Scientist: The target is a CYTH domain-containing protein from Actinomycetes: MVAVGTETWRRTPGQGKYAKPERERRFLVTGTPEPLEQSRLIEDRYLDGGTLRVRAVRGEGEPVFKLTQKVRPDVDDPSIVAITNLYLSEDEYRMLVALPGADLVKTRSLCAGFAVDVFHGPLAGLVLAEVEVEDLEADLVLPAWLGAEVTRDDRYSGGALAAGRAVI

The starting nanobody, numbered sequentially like the target, is: QVQLAETGGGLVQPGGARTLSCAASESKVSDLVMGWYRQAPGKPRELVAEIYFSNFTSYGDSLKGRFTISRDNAANTVNLQMNNLAPEDTALYYCNALKFYPDGPSNYWGQGTQVTVSS

The two are predicted to dock like this:
């Protein structure tokens, strides 16, 4: 008998129907994106020893809390991740954010279809732009305020930035 | 408009301690990203500490362990505890707040409070 894929009950991180592919292109921002819309603060803790990130999103209105698991199907390609998300109550967020990890804080805004991230704290001065795509090879219209594409540069992943592994 | 008032500055001896306080008005400190910056004469303004909504904090280089930022929602203040002060810590200390509006964030600054560490 030949087993096809995984057993129905056995899964490892990033496997199964709840993990979805996320394909993103990522750029340095060297100009001034305008107009900015829907600006909000994102507070991330990348939990030690694993693939989990606890996130709070704060702006006008009620905060949003989320637990995310990101796993790379191909360790050599940071542009594609298998991502699983679930929303948290505030109490669940407080429980999980108490775990040890590395912190990353940024202001995210929308501009010209991109998510523009302005980093705070030790990463102050760094600005990145991201766009989710269905096809990494698709042509994009690139605003003039974008700099170098860093899609496949692992130093600009959220985990690397939180850990202080990026050279800015 | 968010208004910030710093208190707690003054003269302190080397090795001493001091607590700065920043009172906010027109907004709750729980709705703000709050921080302390300092500027010595002839030097650029530099980060001392920031506190975010979920008690995440950032500190300027080599200040962690000596300086501690905290938020007091009941008093509507953000405080900076400074320990083991040295003459290099002499500066004008500014409170900063970042508030989010529908069309983007805005920074607000206090007028500053002087801390002078004498020998």
């Amino acid at each position: 008998m030949v087993a096809v894929g995984t057993e129905t009950w056995r899964r490892t991180p990033g496997q199964g129907k709840y993990a979805k592919p996320e394909r993103e292109r990522r750029f340095l921002v060297t100009g001034t994106p305008e107009p900015l819309e829907q600006s909000r603060l994102i507070e991330d803790r990348y939990l030690d020893g694993g693939t989990l990130r606890v996130r709070a999103v704060r702006g006008e209105g009620e905060p949003v809390f989320k637990l995310t698991q990101k796993v790379r199907p191909d360790v050599d390609d940071p542009s594609i991740v298998a991502i699983t998300n679930l929303y948290l109550s505030e109490d669940e967020y407080r429980m999980l954010v108490a775990l040890p990890g590395a912190d990353l804080v940024k202001t995210r805004s929308l501009c010209a279809g991109f998510a523009v991230d302005v980093f705070h704290g030790p990463l102050a001065g760094l600005v990145l732009a991201e766009v989710e795509v269905e096809d990494l090879e698709a042509d994009l219209v690139l605003p003039a305020w974008l700099g170098a594409e860093v899609t496949r540069d692992d130093r600009y992943s959220g985990g690397a930035l939180a850990a202080g592994r990026a050279v800015i | 408009q968010v208004q910030l008032a710093e208190t707690g500055g003054g003269l302190v001896q080397p090795g001493g301690a001091r607590t700065l306080s920043c009172a906010a008005s027109e907004s709750k400190v729980s709705d703000l990203v709050m921080g302390w910056y300092r500027q010595a004469p002839g030097k650029p303004r530099e980060l001392v500490a920031e506190i975010y909504f979920s008690n995440f904090t950032s500190y300027g280089d080599s200040l962690k362990g000596r300086f501690t930022i905290s938020r007091d929602n009941a008093a509507n203040t953000v405080n900076l505890q400074m320990n083991n002060l040295a003459p290099e810590d002499t500066a004008l200390y500014y409170c900063n707040a970042l508030k989010f509006y529908p069309d983007g964030p805005s920074n607000y600054w206090g007028q500053g409070t002087q801390v002078t560490v004498s020998s």

All structures and binding effects here are computed, not measured.

The first round mutates binder phenylalanine 56 to methionine. What happens?

Colleague: Phe56, in CDR2, lies against target Glu43, Asp44, Arg45, Val97 and Asp103. The modelled interface improves greatly, and this becomes the working design. Met56 keeps Glu43, Arg45 and Asp103, while binder Leu47 and Glu50 gain contacts with target Gly121. A flexible chain may fit this charged patch better than a rigid ring.

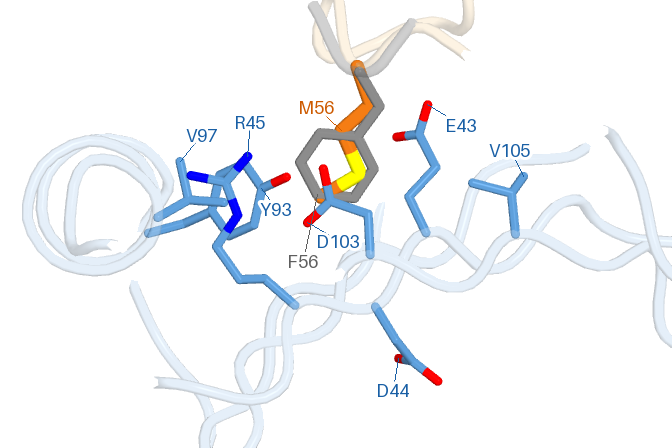
Phenylalanine 56 (gray) to methionine (orange), with target residues including Glu43, Arg45 and Asp103 in blue. Each close-up shows one of several predicted models, with close polar atoms joined by dashes; the text goes by what most predictions agree on, which may be fewer bonds.

Scientist: What about binder tyrosine 52 to phenylalanine, tyrosine 101 to glutamate and proline 105 to leucine?

Colleague: Tyr52, in CDR2, rests on target Leu41, Glu43, Val105 and His120. In CDR3, Tyr101 grazes target Glu60, and Pro105 grazes target Ser39 and Thr107. The combination is predicted to be neutral and is not kept. Phe52 has the same partners, suggesting that the ring matters more than its hydroxyl.

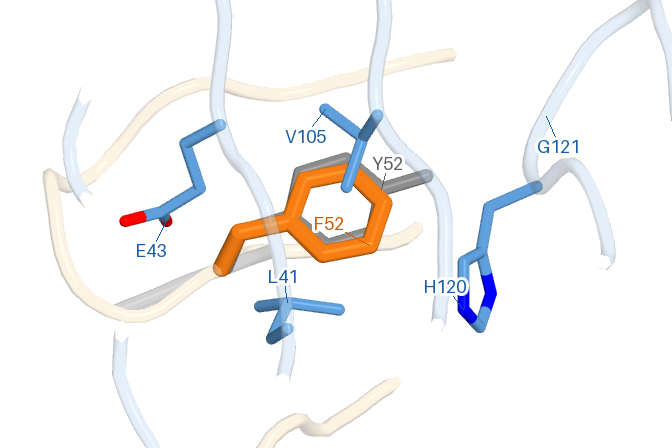
Tyrosine 52 to phenylalanine, with target Leu41, Val105 and His120.

Scientist: And binder tyrosine 52 to arginine, serine 54 to alanine and tyrosine 101 to asparagine?

Colleague: Besides those tyrosine contacts, this involves CDR2's Ser54, which hydrogen-bonds to target Glu43 and touches target Tyr93. The variant scores far below the working design. The binder shifts, and Arg52 forms a salt bridge with target Asp103 but approaches the target's positive Arg45. Ala54 loses Glu43, and Asn101 has no steady partner. Repulsion and lost hydrogen bonds could both contribute.

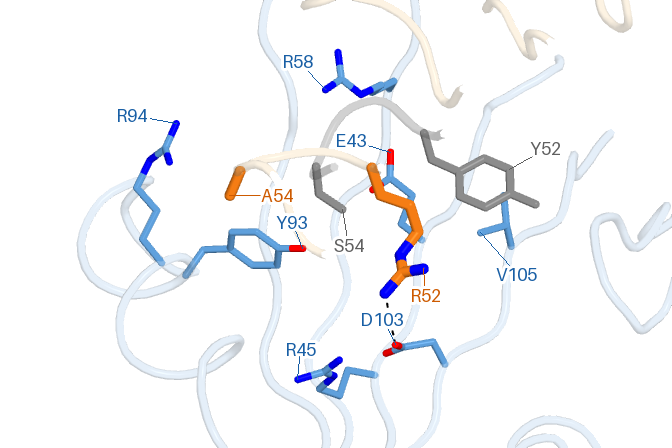
Tyrosine 52 to arginine and serine 54 to alanine, with target Glu43, Arg45 and Asp103.

Scientist: Next come binder tyrosine 52 to glutamine, phenylalanine 53 to threonine and serine 58 to isoleucine.

Colleague: Both CDR2 rings cover target Leu41, Phe53 also meets target Arg58, and Ser58 brushes target Gly121 and Pro122. These mutations are predicted to be very damaging. No reliable placement emerges, perhaps because small polar groups cannot replace the rings over a hydrophobic leucine.

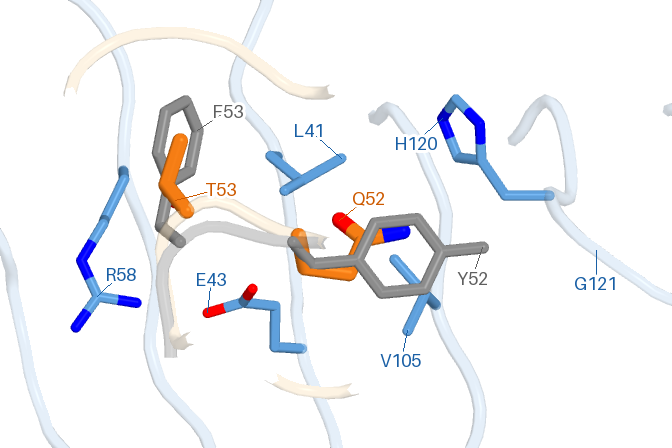
Tyrosine 52 to glutamine and phenylalanine 53 to threonine, overlaid on the earlier pose with target Leu41 and Arg58.

Scientist: How do binder phenylalanine 53 to glycine, serine 54 to aspartate and proline 102 to tyrosine fare?

Colleague: Phe53 sits on target Leu41 and Arg58, Ser54 bonds to target Glu43, and CDR3's Pro102 touches target Glu60. They are expected to reduce affinity sharply. The binder's position is uncertain, but losing a ring and putting an acid beside Glu43 are plausible causes.

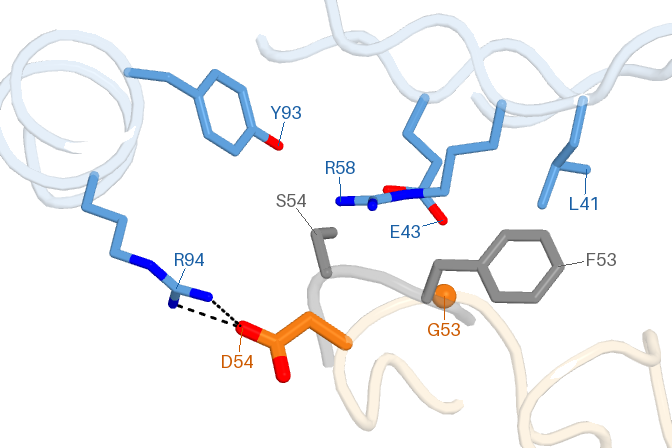
Phenylalanine 53 to glycine and serine 54 to aspartate, with target Leu41 and Glu43.

Scientist: What of binder phenylalanine 53 to histidine, serine 54 to glycine and tyrosine 101 to lysine?

Colleague: The CDR2 pair contacts target Leu41, Glu43, Arg58 and Tyr93, while Tyr101 skims target Glu60. The modelled interface deteriorates markedly. His53 hydrogen-bonds to Glu43, but both it and binder Tyr52 lose Leu41. Gly54 only grazes Arg58, and Lys101 stays peripheral. The new bond apparently cannot offset the losses.

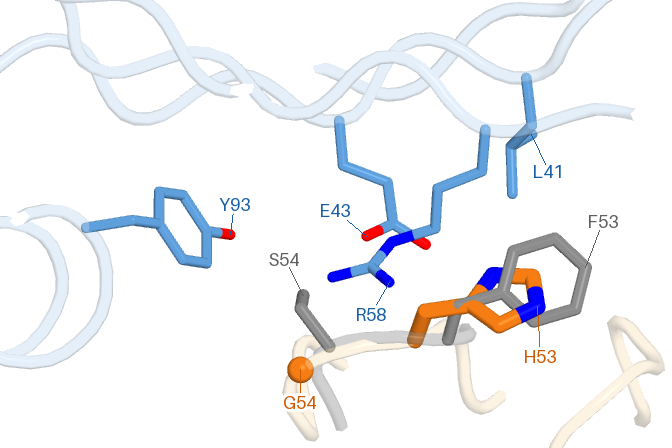
Phenylalanine 53 to histidine and serine 54 to glycine, with target Leu41, Glu43 and Arg58.

Scientist: And binder tyrosine 52 to tryptophan alone?

Colleague: Tyr52 fits among target Leu41, Glu43, Val105 and His120. The mutation is predicted to be strongly deleterious, with no dependable binding geometry. Since phenylalanine seems tolerated, the double ring is probably too bulky.

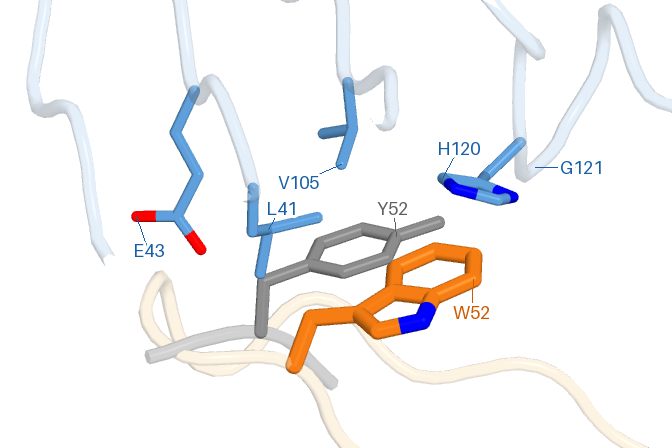
Tyrosine 52 to tryptophan, with target Leu41, Val105 and His120.

Scientist: This round combines binder methionine 56 to serine, phenylalanine 100 to arginine and proline 102 to arginine.

Colleague: Met56 touches target Glu43, Arg45 and Asp103. CDR3's Phe100 spans target Ser39, Arg40, Leu41 and Thr107, and Pro102 meets target Glu60. The result scores far below the working design and cannot be placed reliably. Packing may suffer in both loops, and target Arg40 may repel the added charge.

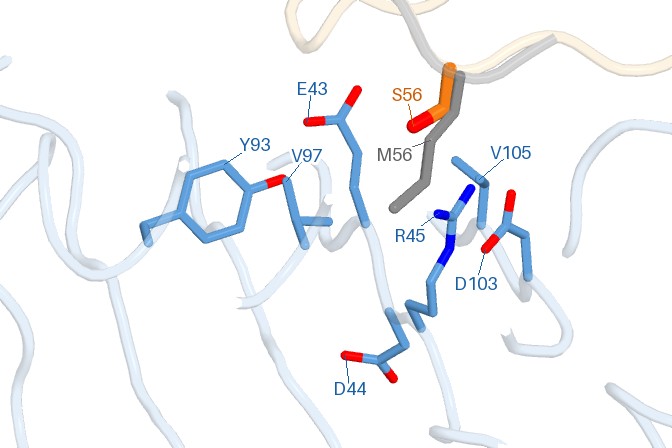
Methionine 56 to serine, overlaid on the earlier pose with target Glu43, Arg45 and Asp103.

Scientist: What does binder serine 54 to alanine do by itself?

Colleague: Ser54 bonds to target Glu43 through both backbone and side chain, and touches target Tyr93. The mutation is expected to reduce affinity greatly. Ala54 retains the backbone bond and Tyr93 contact, which points to the missing hydroxyl bond as the cause.

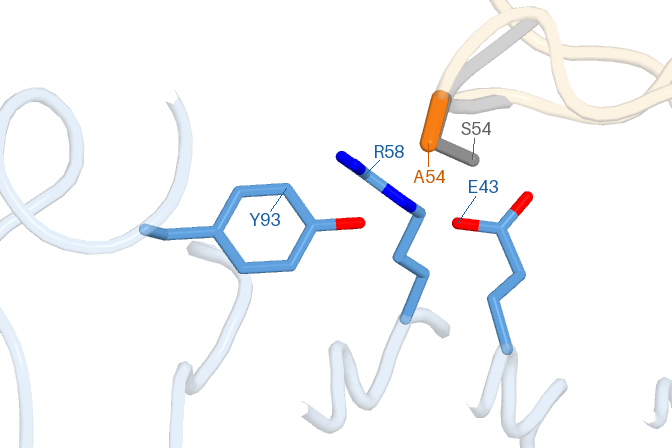
Serine 54 to alanine, with target Glu43, Arg58 and Tyr93.

Scientist: What about binder phenylalanine 100 to tyrosine, proline 105 to valine and serine 106 to glutamate?

Colleague: Phe100 covers target Ser39, Arg40, Leu41 and Thr107. Pro105 makes only glancing contact, and Ser106 has no steady partner. The set is predicted to be beneficial and joins the working design. Tyr100 keeps the ring's contacts, reaches target Gly59 and hydrogen-bonds to Thr107, while the other two gain nothing. The hydroxyl is a likely contributor, though no variant isolates it.

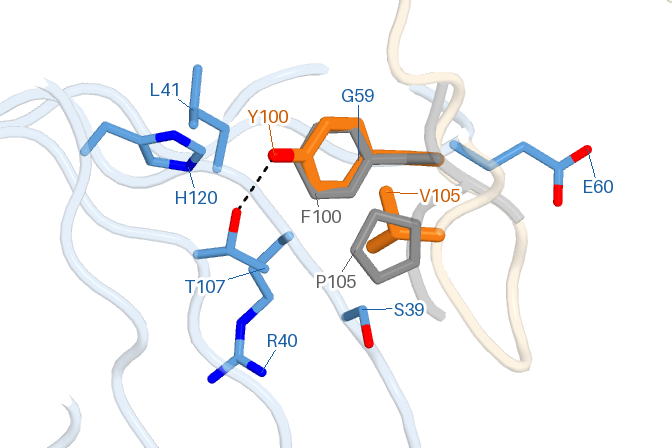
Phenylalanine 100 to tyrosine and proline 105 to valine, with target Ser39, Gly59 and Thr107.

Scientist: And binder phenylalanine 53 to tryptophan?

Colleague: Phe53 leans on target Leu41 and Arg58. The modelled interface deteriorates. Trp53 reaches target Ala56, Pro63 and Phe65, but it and binder Tyr52 both leave Leu41. Covering that leucine seems more valuable than a wider reach.

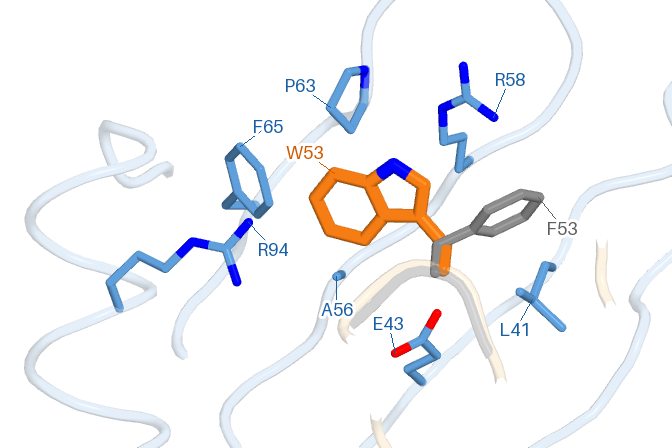
Phenylalanine 53 to tryptophan, with target Leu41, Pro63 and Phe65.

Scientist: Next are binder glutamate 50 to arginine, phenylalanine 53 to leucine and tyrosine 101 to arginine.

Colleague: Glu50, in CDR2, lightly touches target His120 and Gly121. Phe53 covers target Leu41 and Arg58, and Tyr101 brushes target Ser39 and Glu60. Together the mutations are predicted to be severely damaging. No trustworthy complex emerges, so contacts cannot show which is responsible.

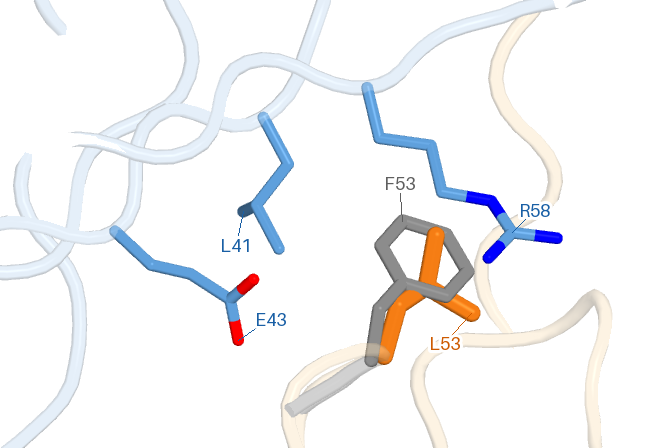
Phenylalanine 53 to leucine, overlaid on the earlier pose with target Leu41, Glu43 and Arg58.

Scientist: How about binder aspartate 31 to glutamate, phenylalanine 53 to arginine and serine 54 to tyrosine?

Colleague: Asp31, in CDR1, has no steady partner, while the other two hold target Leu41, Arg58 and Glu43. This scores far below the working design. Glu31 remains unengaged, and Arg53 brings like charge close to Arg58. Tyr54 spreads onto target Pro63 and Phe65 and bonds to Arg58, but lacks the side-chain bond to Glu43. That loss and the repulsion probably outweigh the gains.

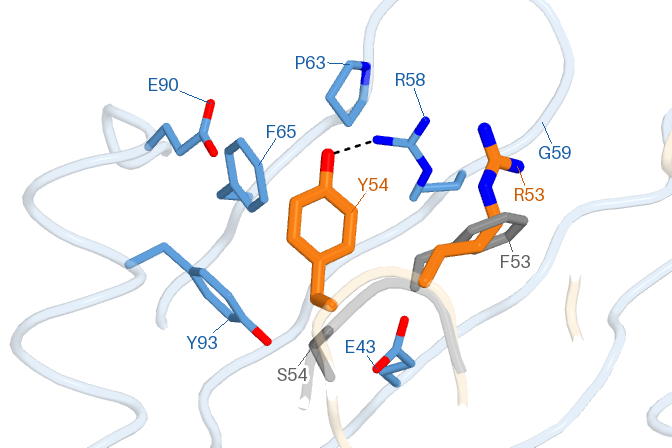
Serine 54 to tyrosine and phenylalanine 53 to arginine, with target Glu43, Arg58 and Phe65.

Scientist: And binder glutamate 50 to arginine alone?

Colleague: Glu50 only skims target His120 and Gly121. The mutation is predicted to be highly deleterious. Arg50 finds no stable partner and the binder shifts, its Val33 leaving target Leu41 and its Tyr52 and Met56 leaving target Glu43. Glutamate may help position CDR2 despite little direct contact.

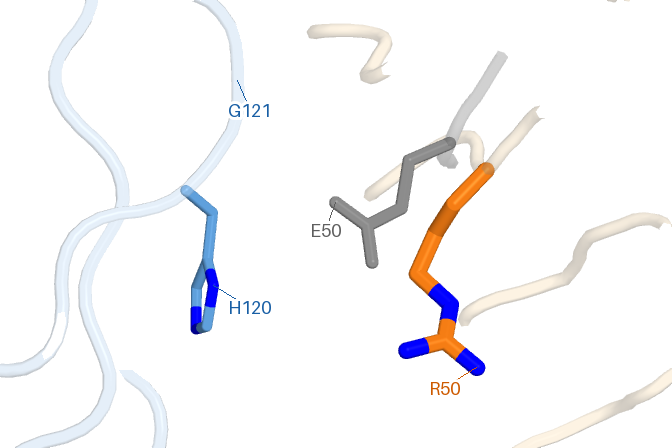
Glutamate 50 to arginine, with target His120 and Gly121.

Scientist: What of binder asparagine 55 to glycine, tyrosine 101 to threonine and proline 102 to serine?

Colleague: Asn55, in CDR2, has no steady contact, and Tyr101 grazes target Ser39 and Glu60. Pro102 touches Glu60 and shares a backbone hydrogen bond with target Gln38. The trio is expected to enhance affinity and is carried forward. Ser102 makes a backbone hydrogen bond to Glu60, while Gly55 and Thr101 touch the target only lightly. Binder Ser30 gains a backbone bond to target Arg58, though binder Phe53 loses its bond to target Glu43. More flexible loops might settle better, but no single mutation can be credited.

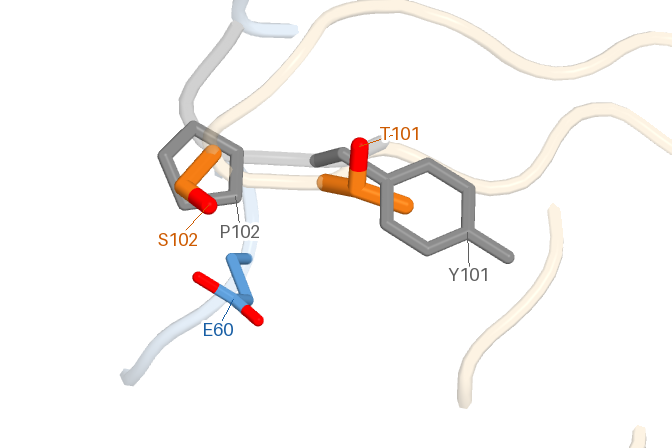
Proline 102 to serine and tyrosine 101 to threonine, with target Glu60.

Scientist: What happens with binder tyrosine 100 to tryptophan?

Colleague: Tyr100 lies against target Ser39, Arg40, Leu41 and Gly59 and bonds to target Thr107. The modelled interface deteriorates. Trp100 keeps all but Thr107, while CDR1 loses contacts with target Arg58 and Leu41. The missing hydroxyl and added bulk may both matter.

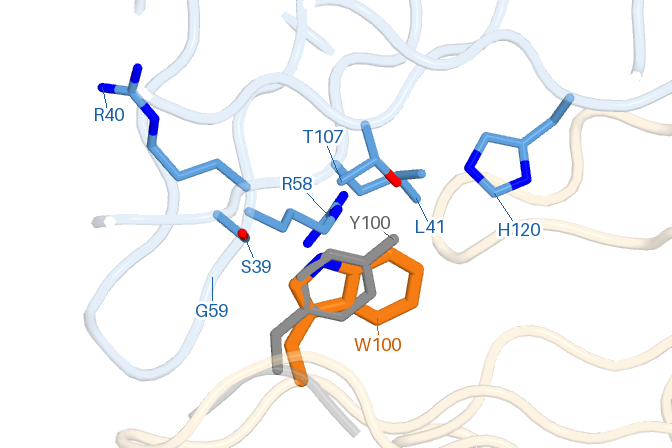
Tyrosine 100 to tryptophan, with target Leu41, Arg58 and Thr107.

Scientist: And binder tyrosine 100 to arginine?

Colleague: That replaces the same ring beside target Arg40, Leu41 and Thr107. It is expected to reduce affinity drastically, and no convincing arrangement emerges. Arginine probably packs less well here and may be repelled by Arg40.

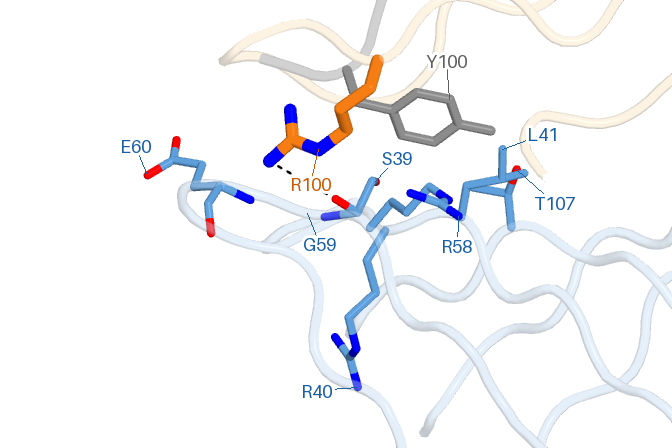
Tyrosine 100 to arginine, with target Arg40, Leu41 and Thr107.

Scientist: Which design comes out best overall?

Colleague: The one carrying Gly55, Met56, Tyr100, Thr101, Ser102, Val105 and Glu106. It scores far above the start, with a confidently predicted interface: QVQLAETGGGLVQPGGARTLSCAASESKVSDLVMGWYRQAPGKPRELVAEIYFSGMTSYGDSLKGRFTISRDNAANTVNLQMNNLAPEDTALYYCNALKYTSDGVENYWGQGTQVTVSS

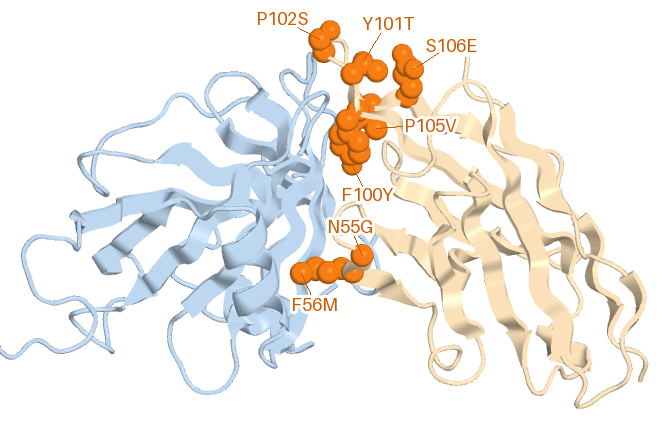
The final complex, with the target pale blue, the binder pale orange and changed side chains as orange spheres.

Scientist: So what does this target want from a binder?

Colleague: The predictions favor an interface built around the target's strand residues Leu41 and Glu43. In the binder, that means tyrosine or perhaps phenylalanine at 52 and phenylalanine at 53 to cover Leu41, with serine at 54 offering its hydroxyl to Glu43. They also favor flexible methionine at 56, glutamate over arginine at 50, and a single aromatic ring at 100, probably best as tyrosine reaching target Thr107. At the edges, binder Ser30 and Asp31 engage target Arg58, and binder Ser102 meets target Glu60. Binder positions 101 and 105 appear more permissive.

They disfavor tryptophan at 52, 53 or 100, loss of the Ser54 hydroxyl, and arginine at 50 or near the target's Arg40, Arg45 and Arg58. Extra contacts seem not to pay when they cost the grip on Leu41 or Glu43.